# Mutating a minibinder against a YCII-related protein

A protein surface that mixes oily side chains with charged and polar ones poses a double problem. A binder must cover the nonpolar parts closely enough to displace water, without burying polar groups that then lack a partner. The target here, a YCII-related domain-containing protein from unclassified Elusimicrobiota, offers such a surface across its helices, strands and loops.

Target sequence: MVYVITMKMKEGKTFEPGVIQRHVEHLRSLDDNGRLVVCGPFKDGKGGMVVLRAQSQEEAEGMAKQDPFVAEGFEDYEVRELVAANRNNNYLLDSKQA

Starting 93-residue minibinder: SLLKSEHNPEVREIRKKILALAKPEDDTNEEIKQLFFQLIEELAEVFGPNKRAVTDAYTVVEYSFIFLGGKKITEKQAEELIDFLIELLEKNQ

Here is the predicted structure of the unmutated complex.
């Protein structure tokens, strides 16, 4: 299943270079384990997104809490399951299950 | 060490340029970012290139400027980033 983690900077926080590096290492670990779909900071500087493969909402929330941006107290997060729509399922049009 | 990088004339000059441009009244963030990229390349020459460390350094600089959200980088933020890059590239040679 696919989960979208959105992250927002807490009021009064600014990123330090060290936590950014630790965040990138966390992303590499997720990617190496086949969990990372896509990620990145938003261009407006107000947060970012990490899209993950996980077995449950609970597992996805655990993965979000382990992100250094969250664990070290820089960002709040929200986790939402995404029903994937792409070329392979014709953007959900092939899903004719009632 | 810090003394090794600070004795390199190219590293020292780039550091001076970054800090001189980190002023509240100037719109110089893009120029400062490009100087940070040059600093990474000079530090890699001083400490020996390491592809992972150089990639991390470029990424940290990009993220740092994105998270400013259009605000001007301060001298304190620039110093912290300079010090971080020196440590990163020194320890990963």

All structures and outcomes are computed, not measured: each change in binding reflects how a structure prediction model rates that variant's interface.

Initially, binder helix 4 supplies most of the interface. R52 and D56 meet target R28, while T59, V60, Y63, I66 and F67 lie along a largely nonpolar stretch that includes target V24, I20, P41 and F15. From helix 5, L81 and F84 cover target P17.

Each step mutates the baseline, the best design so far, and is compared with it. Mutations always belong to the binder, and target residues are identified as such.

## Step 1: F67L + L88M

This pair scores below the baseline. F67 originally rests against target F15, P41, G45 and F69, while L88, in helix 5, only grazes target Q21. The variant cannot be placed reliably, so its contacts are unknown. Leucine is smaller than phenylalanine and lacks its flat face, so it may fill this aromatic-lined site less well.

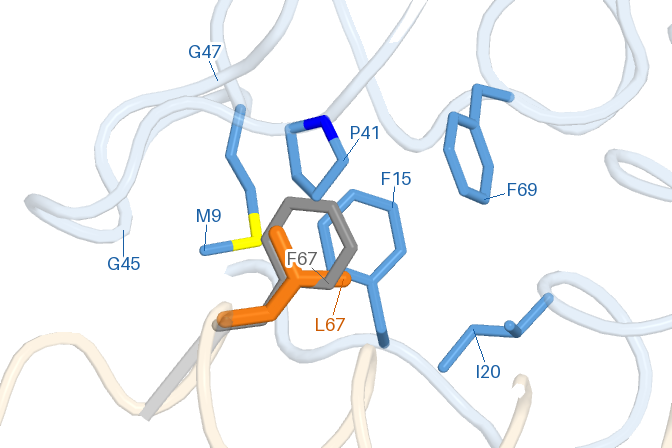
F67L beside target F15, P41, G45 and F69, with the old side chain gray, the new one orange and target residues blue. Only one of the repeated predictions is pictured each time, with dashes for its possible hydrogen bonds; the text counts only contacts that most of the models share.

## Step 2: G69H + F84Y

Predicted binding is weaker. Binder G69 sits in a loop at the fringe of target D44 and G45, and F84 covers target P17, G18 and Q21. Histidine adds bulk where there was no side chain, and tyrosine adds a hydroxyl that needs water or a partner. Either could be costly, but no dependable model of the complex emerges to show which.

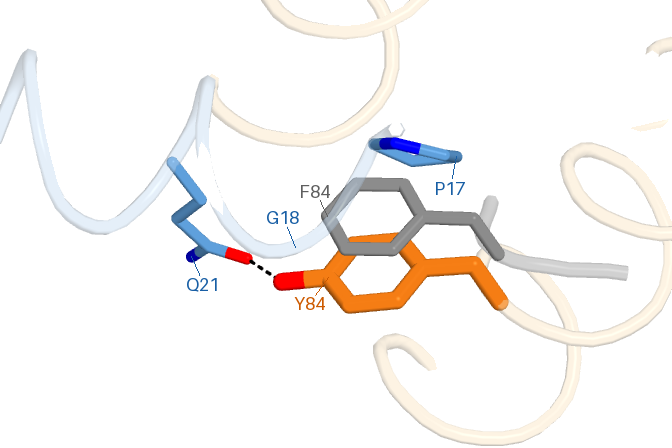
F84Y with target P17, G18 and Q21.

## Step 3: R52G + F84E

The variant ranks far lower, and its placement is uncertain. Glycine gives up the side chain that lay against target R28 and tends to destabilize helices. Glutamate puts a charge where a ring covered target P17 and G18, which offer it little compensation for lost water. Both mutations plausibly contribute.

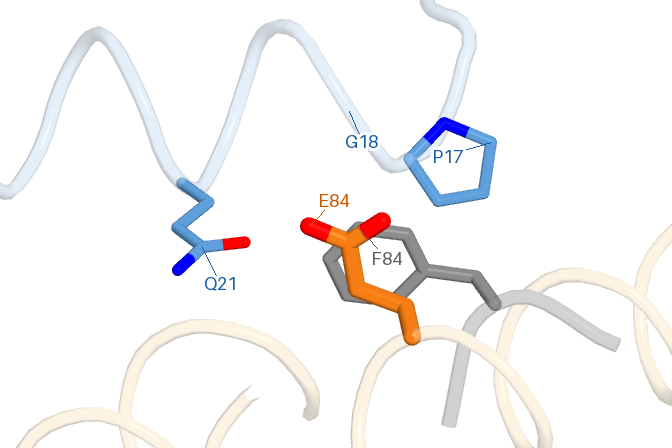
F84E with target P17, G18 and Q21.

## Step 4: D56P + V60F

This design is expected to be a much weaker binder. D56 forms a salt bridge with target R28, and V60 nestles among target P17, I20 and Q21. Proline removes the charge and interrupts the backbone hydrogen bonding of helix 4, while phenylalanine may be too large for the valine's space. These remain inferences, since the binding geometry is unresolved.

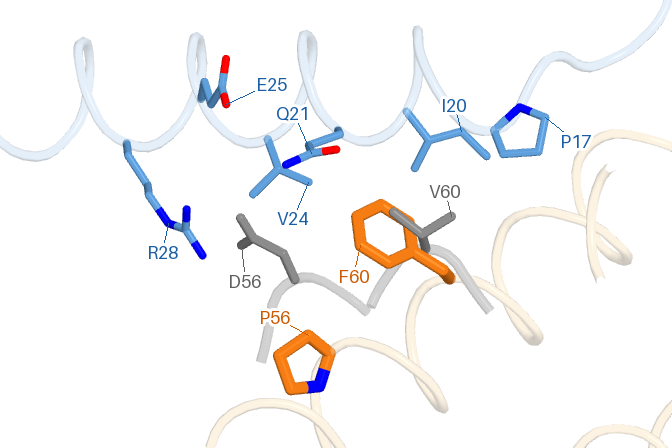
D56P and V60F with target P17, I20, Q21, V24, E25 and R28.

## Step 5: R52H + L88M

Together these are predicted to be harmless, leaving the baseline in place. Histidine removes the close approach of two positive charges, R52 and target R28, but also gives up most of their contact. Methionine lies more fully against target Q21 than leucine does. Small gains and losses may cancel. That L88M is tolerated here points toward F67L as the likelier problem in step 1.

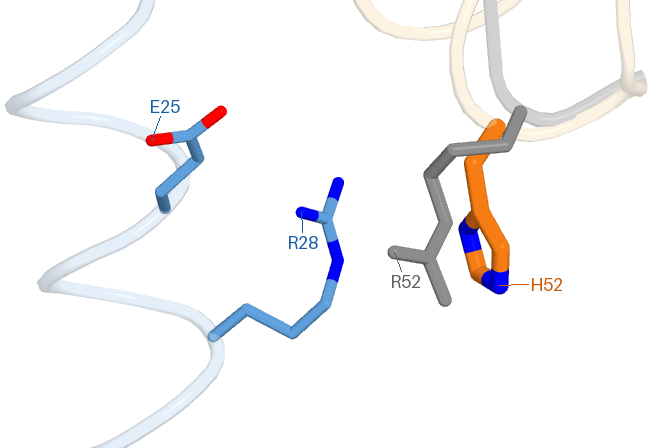
R52H with target E25 and R28.

## Step 6: G69L + L88V

The pair ranks lower. Leucine makes firmer contact with target G45 than glycine did, and valine, like the leucine it replaces, only brushes target Q21. These contacts do not explain the decline. Both variants that replace binder G69 lose ground, so the loop may need glycine's backbone freedom.

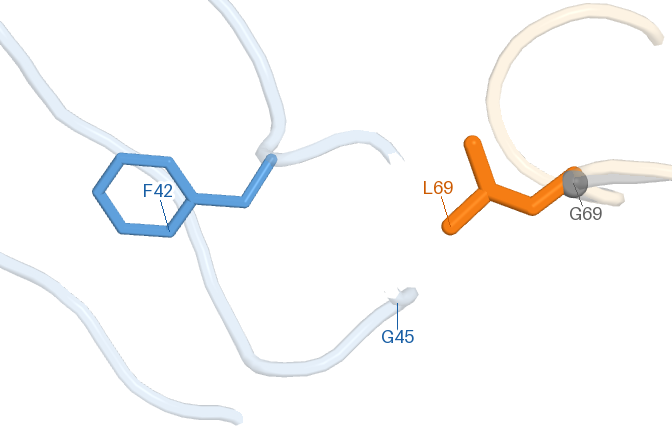
G69L with target F42 and G45, the old binder laid onto the new pose.

## Step 7: E13A + L88K

This variant scores above the baseline and replaces it. Position 13, in helix 2, has no lasting target contact before or after. K88 turns a glancing contact with target Q21 into a close one with a hydrogen bond: lysine can lay its carbon chain along the glutamine and donate to its amide oxygen. Binder Y63 also gains target H23, and F67 gains target M9. L88K is the more visible explanation, although an indirect effect of E13A cannot be excluded.

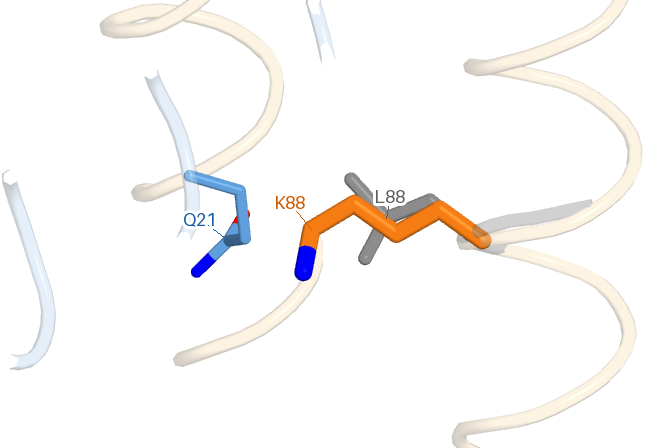
L88K with target Q21.

## Step 8: T59I + Y63W

Predicted binding is about unchanged, and neither mutation is kept. Isoleucine settles against target V24, which threonine only skims in the current baseline. Tryptophan retains tyrosine's contacts with target I20, H23 and P41 and extends to target L27 and F69. Broader nonpolar contact does not by itself guarantee a higher rank.

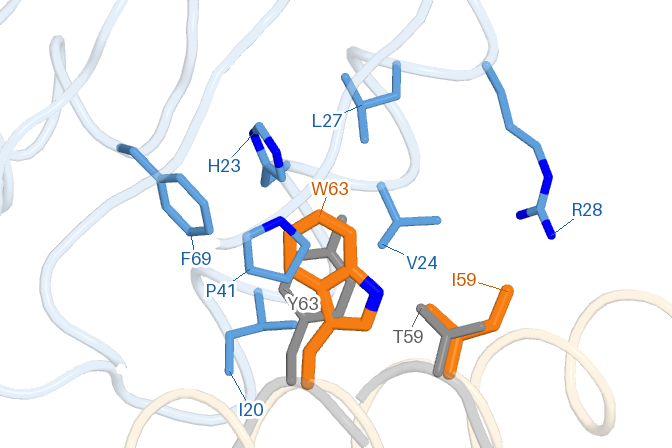
T59I and Y63W with target I20, H23, V24, L27, P41 and F69.

## Step 9: I66M + F84L

The design scores far below the baseline and has no trustworthy bound arrangement. I66 had rested on target P41, and F84 on target P17, G18 and Q21. Both replacements are hydrophobic, so shape may be the issue: methionine is more flexible than isoleucine, and leucine presents a different surface from a ring. Their effects cannot be separated.

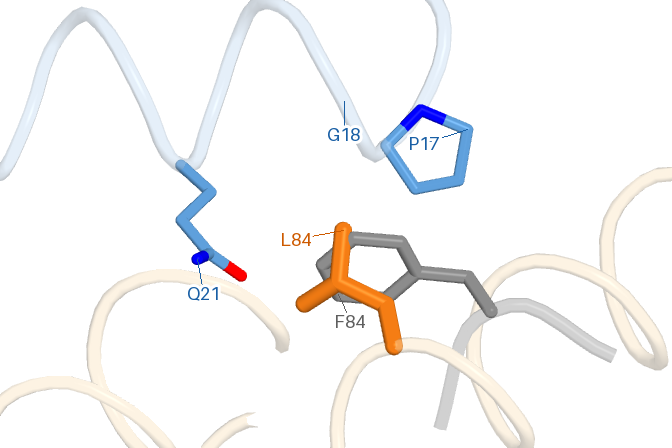
F84L with target P17, G18 and Q21.

## Step 10: R52E + K88I

This combination is predicted to be harmful. E52 converts the like-charge encounter with target R28 into a salt bridge, but I88 cannot hydrogen-bond to target Q21 and hardly reaches it. Binder D56 also loses its packing against that glutamine, while Y63 and F67 lose target H23 and M9. The reversal of step 7's gains supports a role for K88, and an exposed salt bridge may be worth too little to compensate.

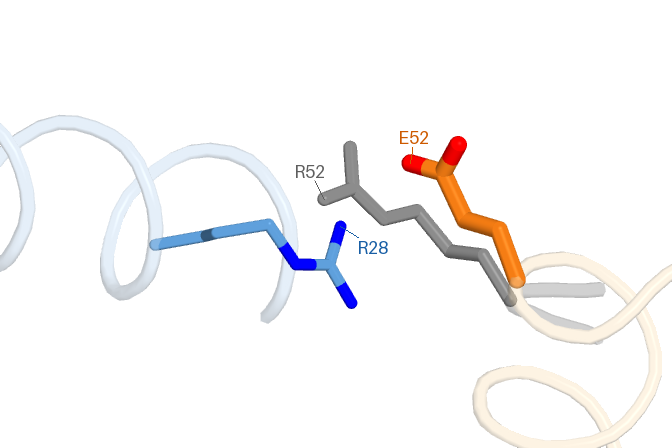
R52E with target R28.

## Step 11: D56Q + I66Y

Predicted binding is much weaker. In the baseline, D56 both hydrogen-bonds to target Q21 and pairs with target R28. Neutral glutamine cannot keep the salt bridge, and tyrosine may crowd target P41, where I66 sat. The model does not settle on a credible complex, so neither explanation can be checked.

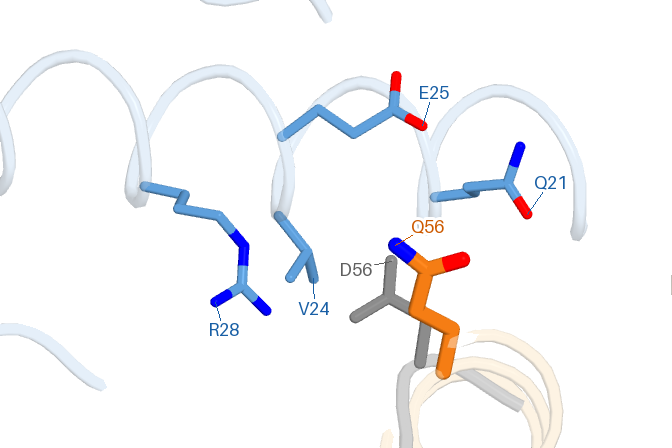
D56Q with target Q21, V24, E25 and R28.

## Step 12: K16E + P24S + Y63W + F67Y

The variant ranks far higher, and all four mutations enter the baseline. Binder positions 16, in helix 2, and 24, in a loop, stay clear of sustained target contact. W63 keeps target I20, H23 and P41 and adds target L27, G40 and F69. Y67 remains against target M9, F15, P41, G45 and F69, though no longer target I20.

The two rings plausibly cover this mostly nonpolar patch better together. However, Y63W brought no net gain alongside T59I, and no hydrogen bond to the target appears for the new hydroxyl. The benefit could involve the ring pairing, the remote mutations, or both.

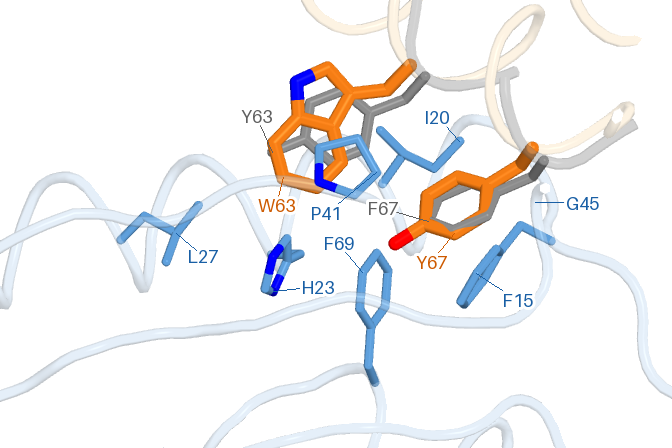
Y63W and F67Y with target F15, I20, H23, L27, P41, G45 and F69.

## Step 13: R52T + F84M

This design is expected to be a weaker binder. T52 still touches target R28, without the charge repulsion, and M84 keeps target P17 and Q21 but not G18. Elsewhere, binder S64 and Q77 reach target F15, and K88 forms a salt bridge with target E25. Meanwhile D56 lets go of target Q21, and V60 of target P17. This mixed exchange offers no clear cause for the decline.

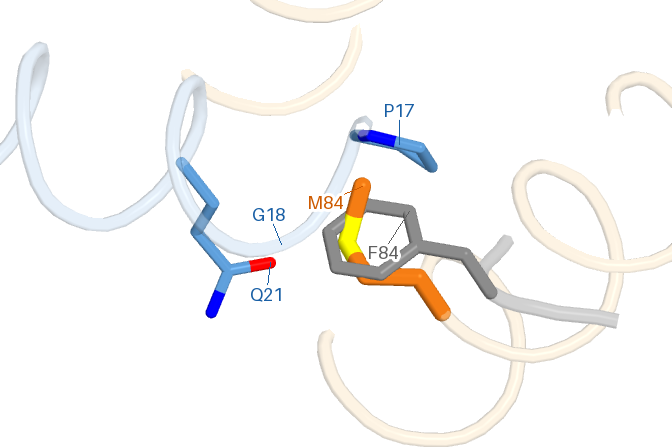
F84M with target P17, G18 and Q21.

## Step 14: S64D + F84M

The pair scores far below the baseline. In helix 4, D64 presses against target I20, which serine scarcely met. M84 loses target P17 and only skims target G18 and Q21. Binder R52 gains a salt bridge with target D32 and E80 reaches target P17, while D56 and V60 lose the same contacts as in step 13. Since both steps share F84M, the steeper fall suggests a cost for placing a carboxylate against isoleucine, though they also differ at position 52.

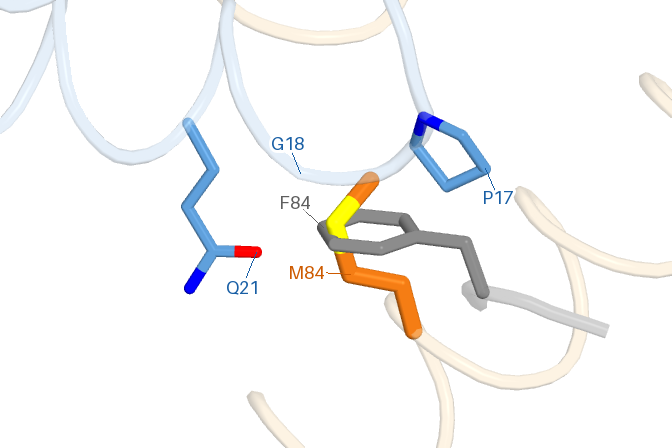
F84M with target P17, G18 and Q21.

## Step 15: I66A + Y67W

These mutations are predicted to be very harmful. Alanine still touches target P41, with less surface to offer. W67 keeps target M9, F15 and F69 and adds target T14 and I20, but leaves target P41 and G45. Binder S64 and Q77 pick up target F15. Both mutations thus reduce coverage of target P41, a plausible reason for the loss.

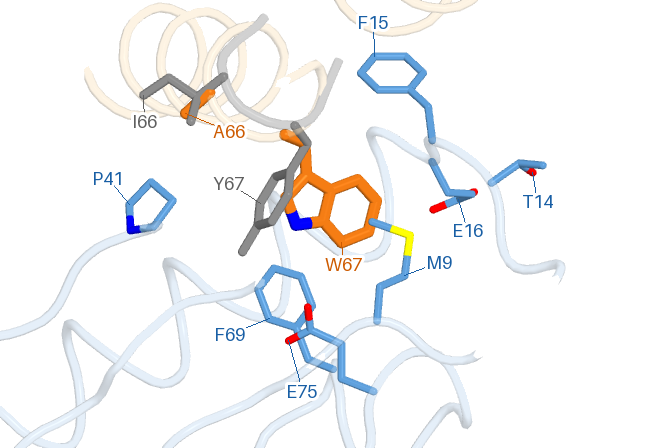
I66A and Y67W with target M9, T14, F15, P41 and F69.

## Step 16: N50T + F84I

Predicted binding is stronger, and this variant becomes the baseline. Loop position 50 has no persistent target contact in either form. I84 holds target P17 and Q21 while giving up G18. Binder R52 gains a salt bridge with target D32, and D56 trades target Q21 for packing against target V24 and R28. V60 loses target P17.

Several of these shifts also occur in steps 13 and 14, so they cannot alone explain the gain. Compact, beta-branched isoleucine may fit the target proline better than methionine or leucine, but N50T could also help by changing the loop.

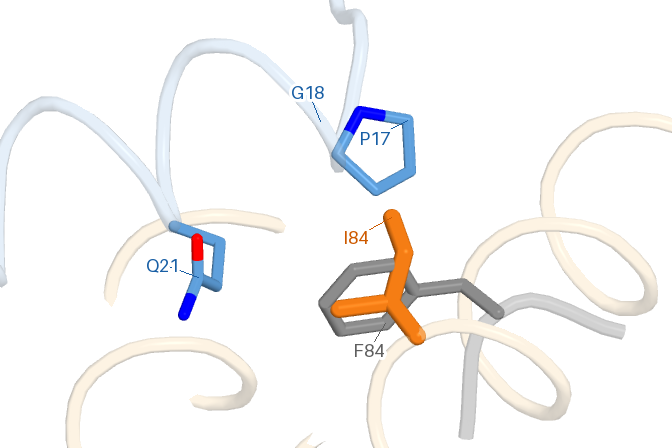
F84I with target P17, G18 and Q21.

## Step 17: Y67I + L68V + Q77R + I84Q

The variant ranks far lower and cannot be positioned with confidence. In the baseline, Y67 spans target M9, I20, P41, G47 and F69. Binder L68 (helix 4) and Q77 (helix 5) flank target F15, and I84 meets target P17 and Q21. The mutations remove a ring, shorten a hydrophobic side chain, add a charge and make a nonpolar contact polar. Any of these could contribute.

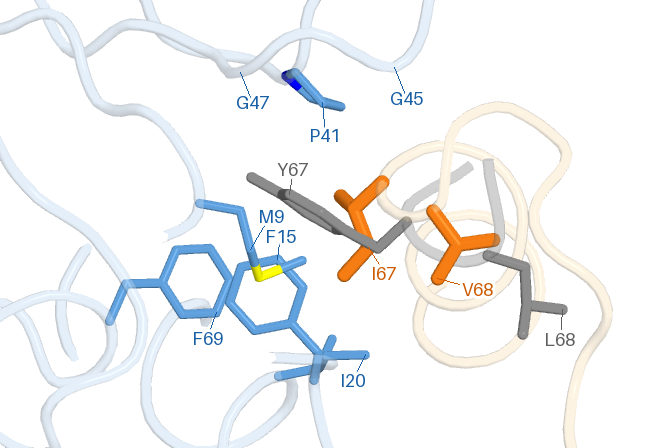
Y67I and L68V with target M9, F15, I20, P41, G45, G47 and F69.

## The resulting design

The best design comes from step 16 and carries E13A + K16E + P24S + N50T + Y63W + F67Y + F84I + L88K. It ranks far above the start, and its interface is predicted with confidence.

Final sequence: SLLKSEHNPEVRAIREKILALAKSEDDTNEEIKQLFFQLIEELAEVFGPTKRAVTDAYTVVEWSFIYLGGKKITEKQAEELIDILIEKLEKNQ

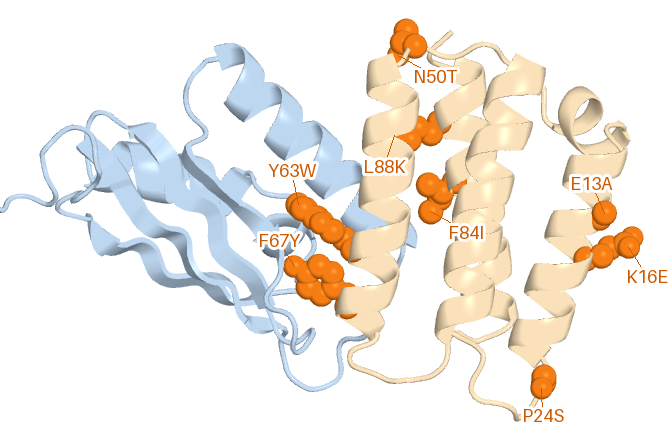
The final complex, target pale blue and binder pale orange, with side chains that differ from the start as orange spheres.

## What this target wants from a binder

The predictions favor a hydrophobic center on binder helix 4, built around target P41. W63 reaches it along with target H23, V24, L27 and G40, while Y67 covers it together with target M9, I20, G47 and F69. I66 adds contact with target P41 and K43. Tyrosine or phenylalanine suits position 67, whereas variants with an aliphatic residue or tryptophan there rank lower, as does every variant replacing I66.

Around this center, the favored design keeps a small V60 against target Q21 and V24, and surrounds target F15 with S64, L68 and Q77. On helix 5, E80, L81 and I84 meet target P17. Position 84 does best with isoleucine or phenylalanine, so hydrophobicity alone seems insufficient.

At the polar edge, the predictions favor an acidic D56 paired with target R28, and accommodate R52 reaching target D32. Lysine is the favored residue at 88, although its hydrogen bond to target Q21 is not evident in the final model.

The predictions argue against carboxylates at 64 or 84, proline or glycine within helix 4, and bulky replacements for binder G69. Because every step changes several residues, these preferences are inferences from combinations.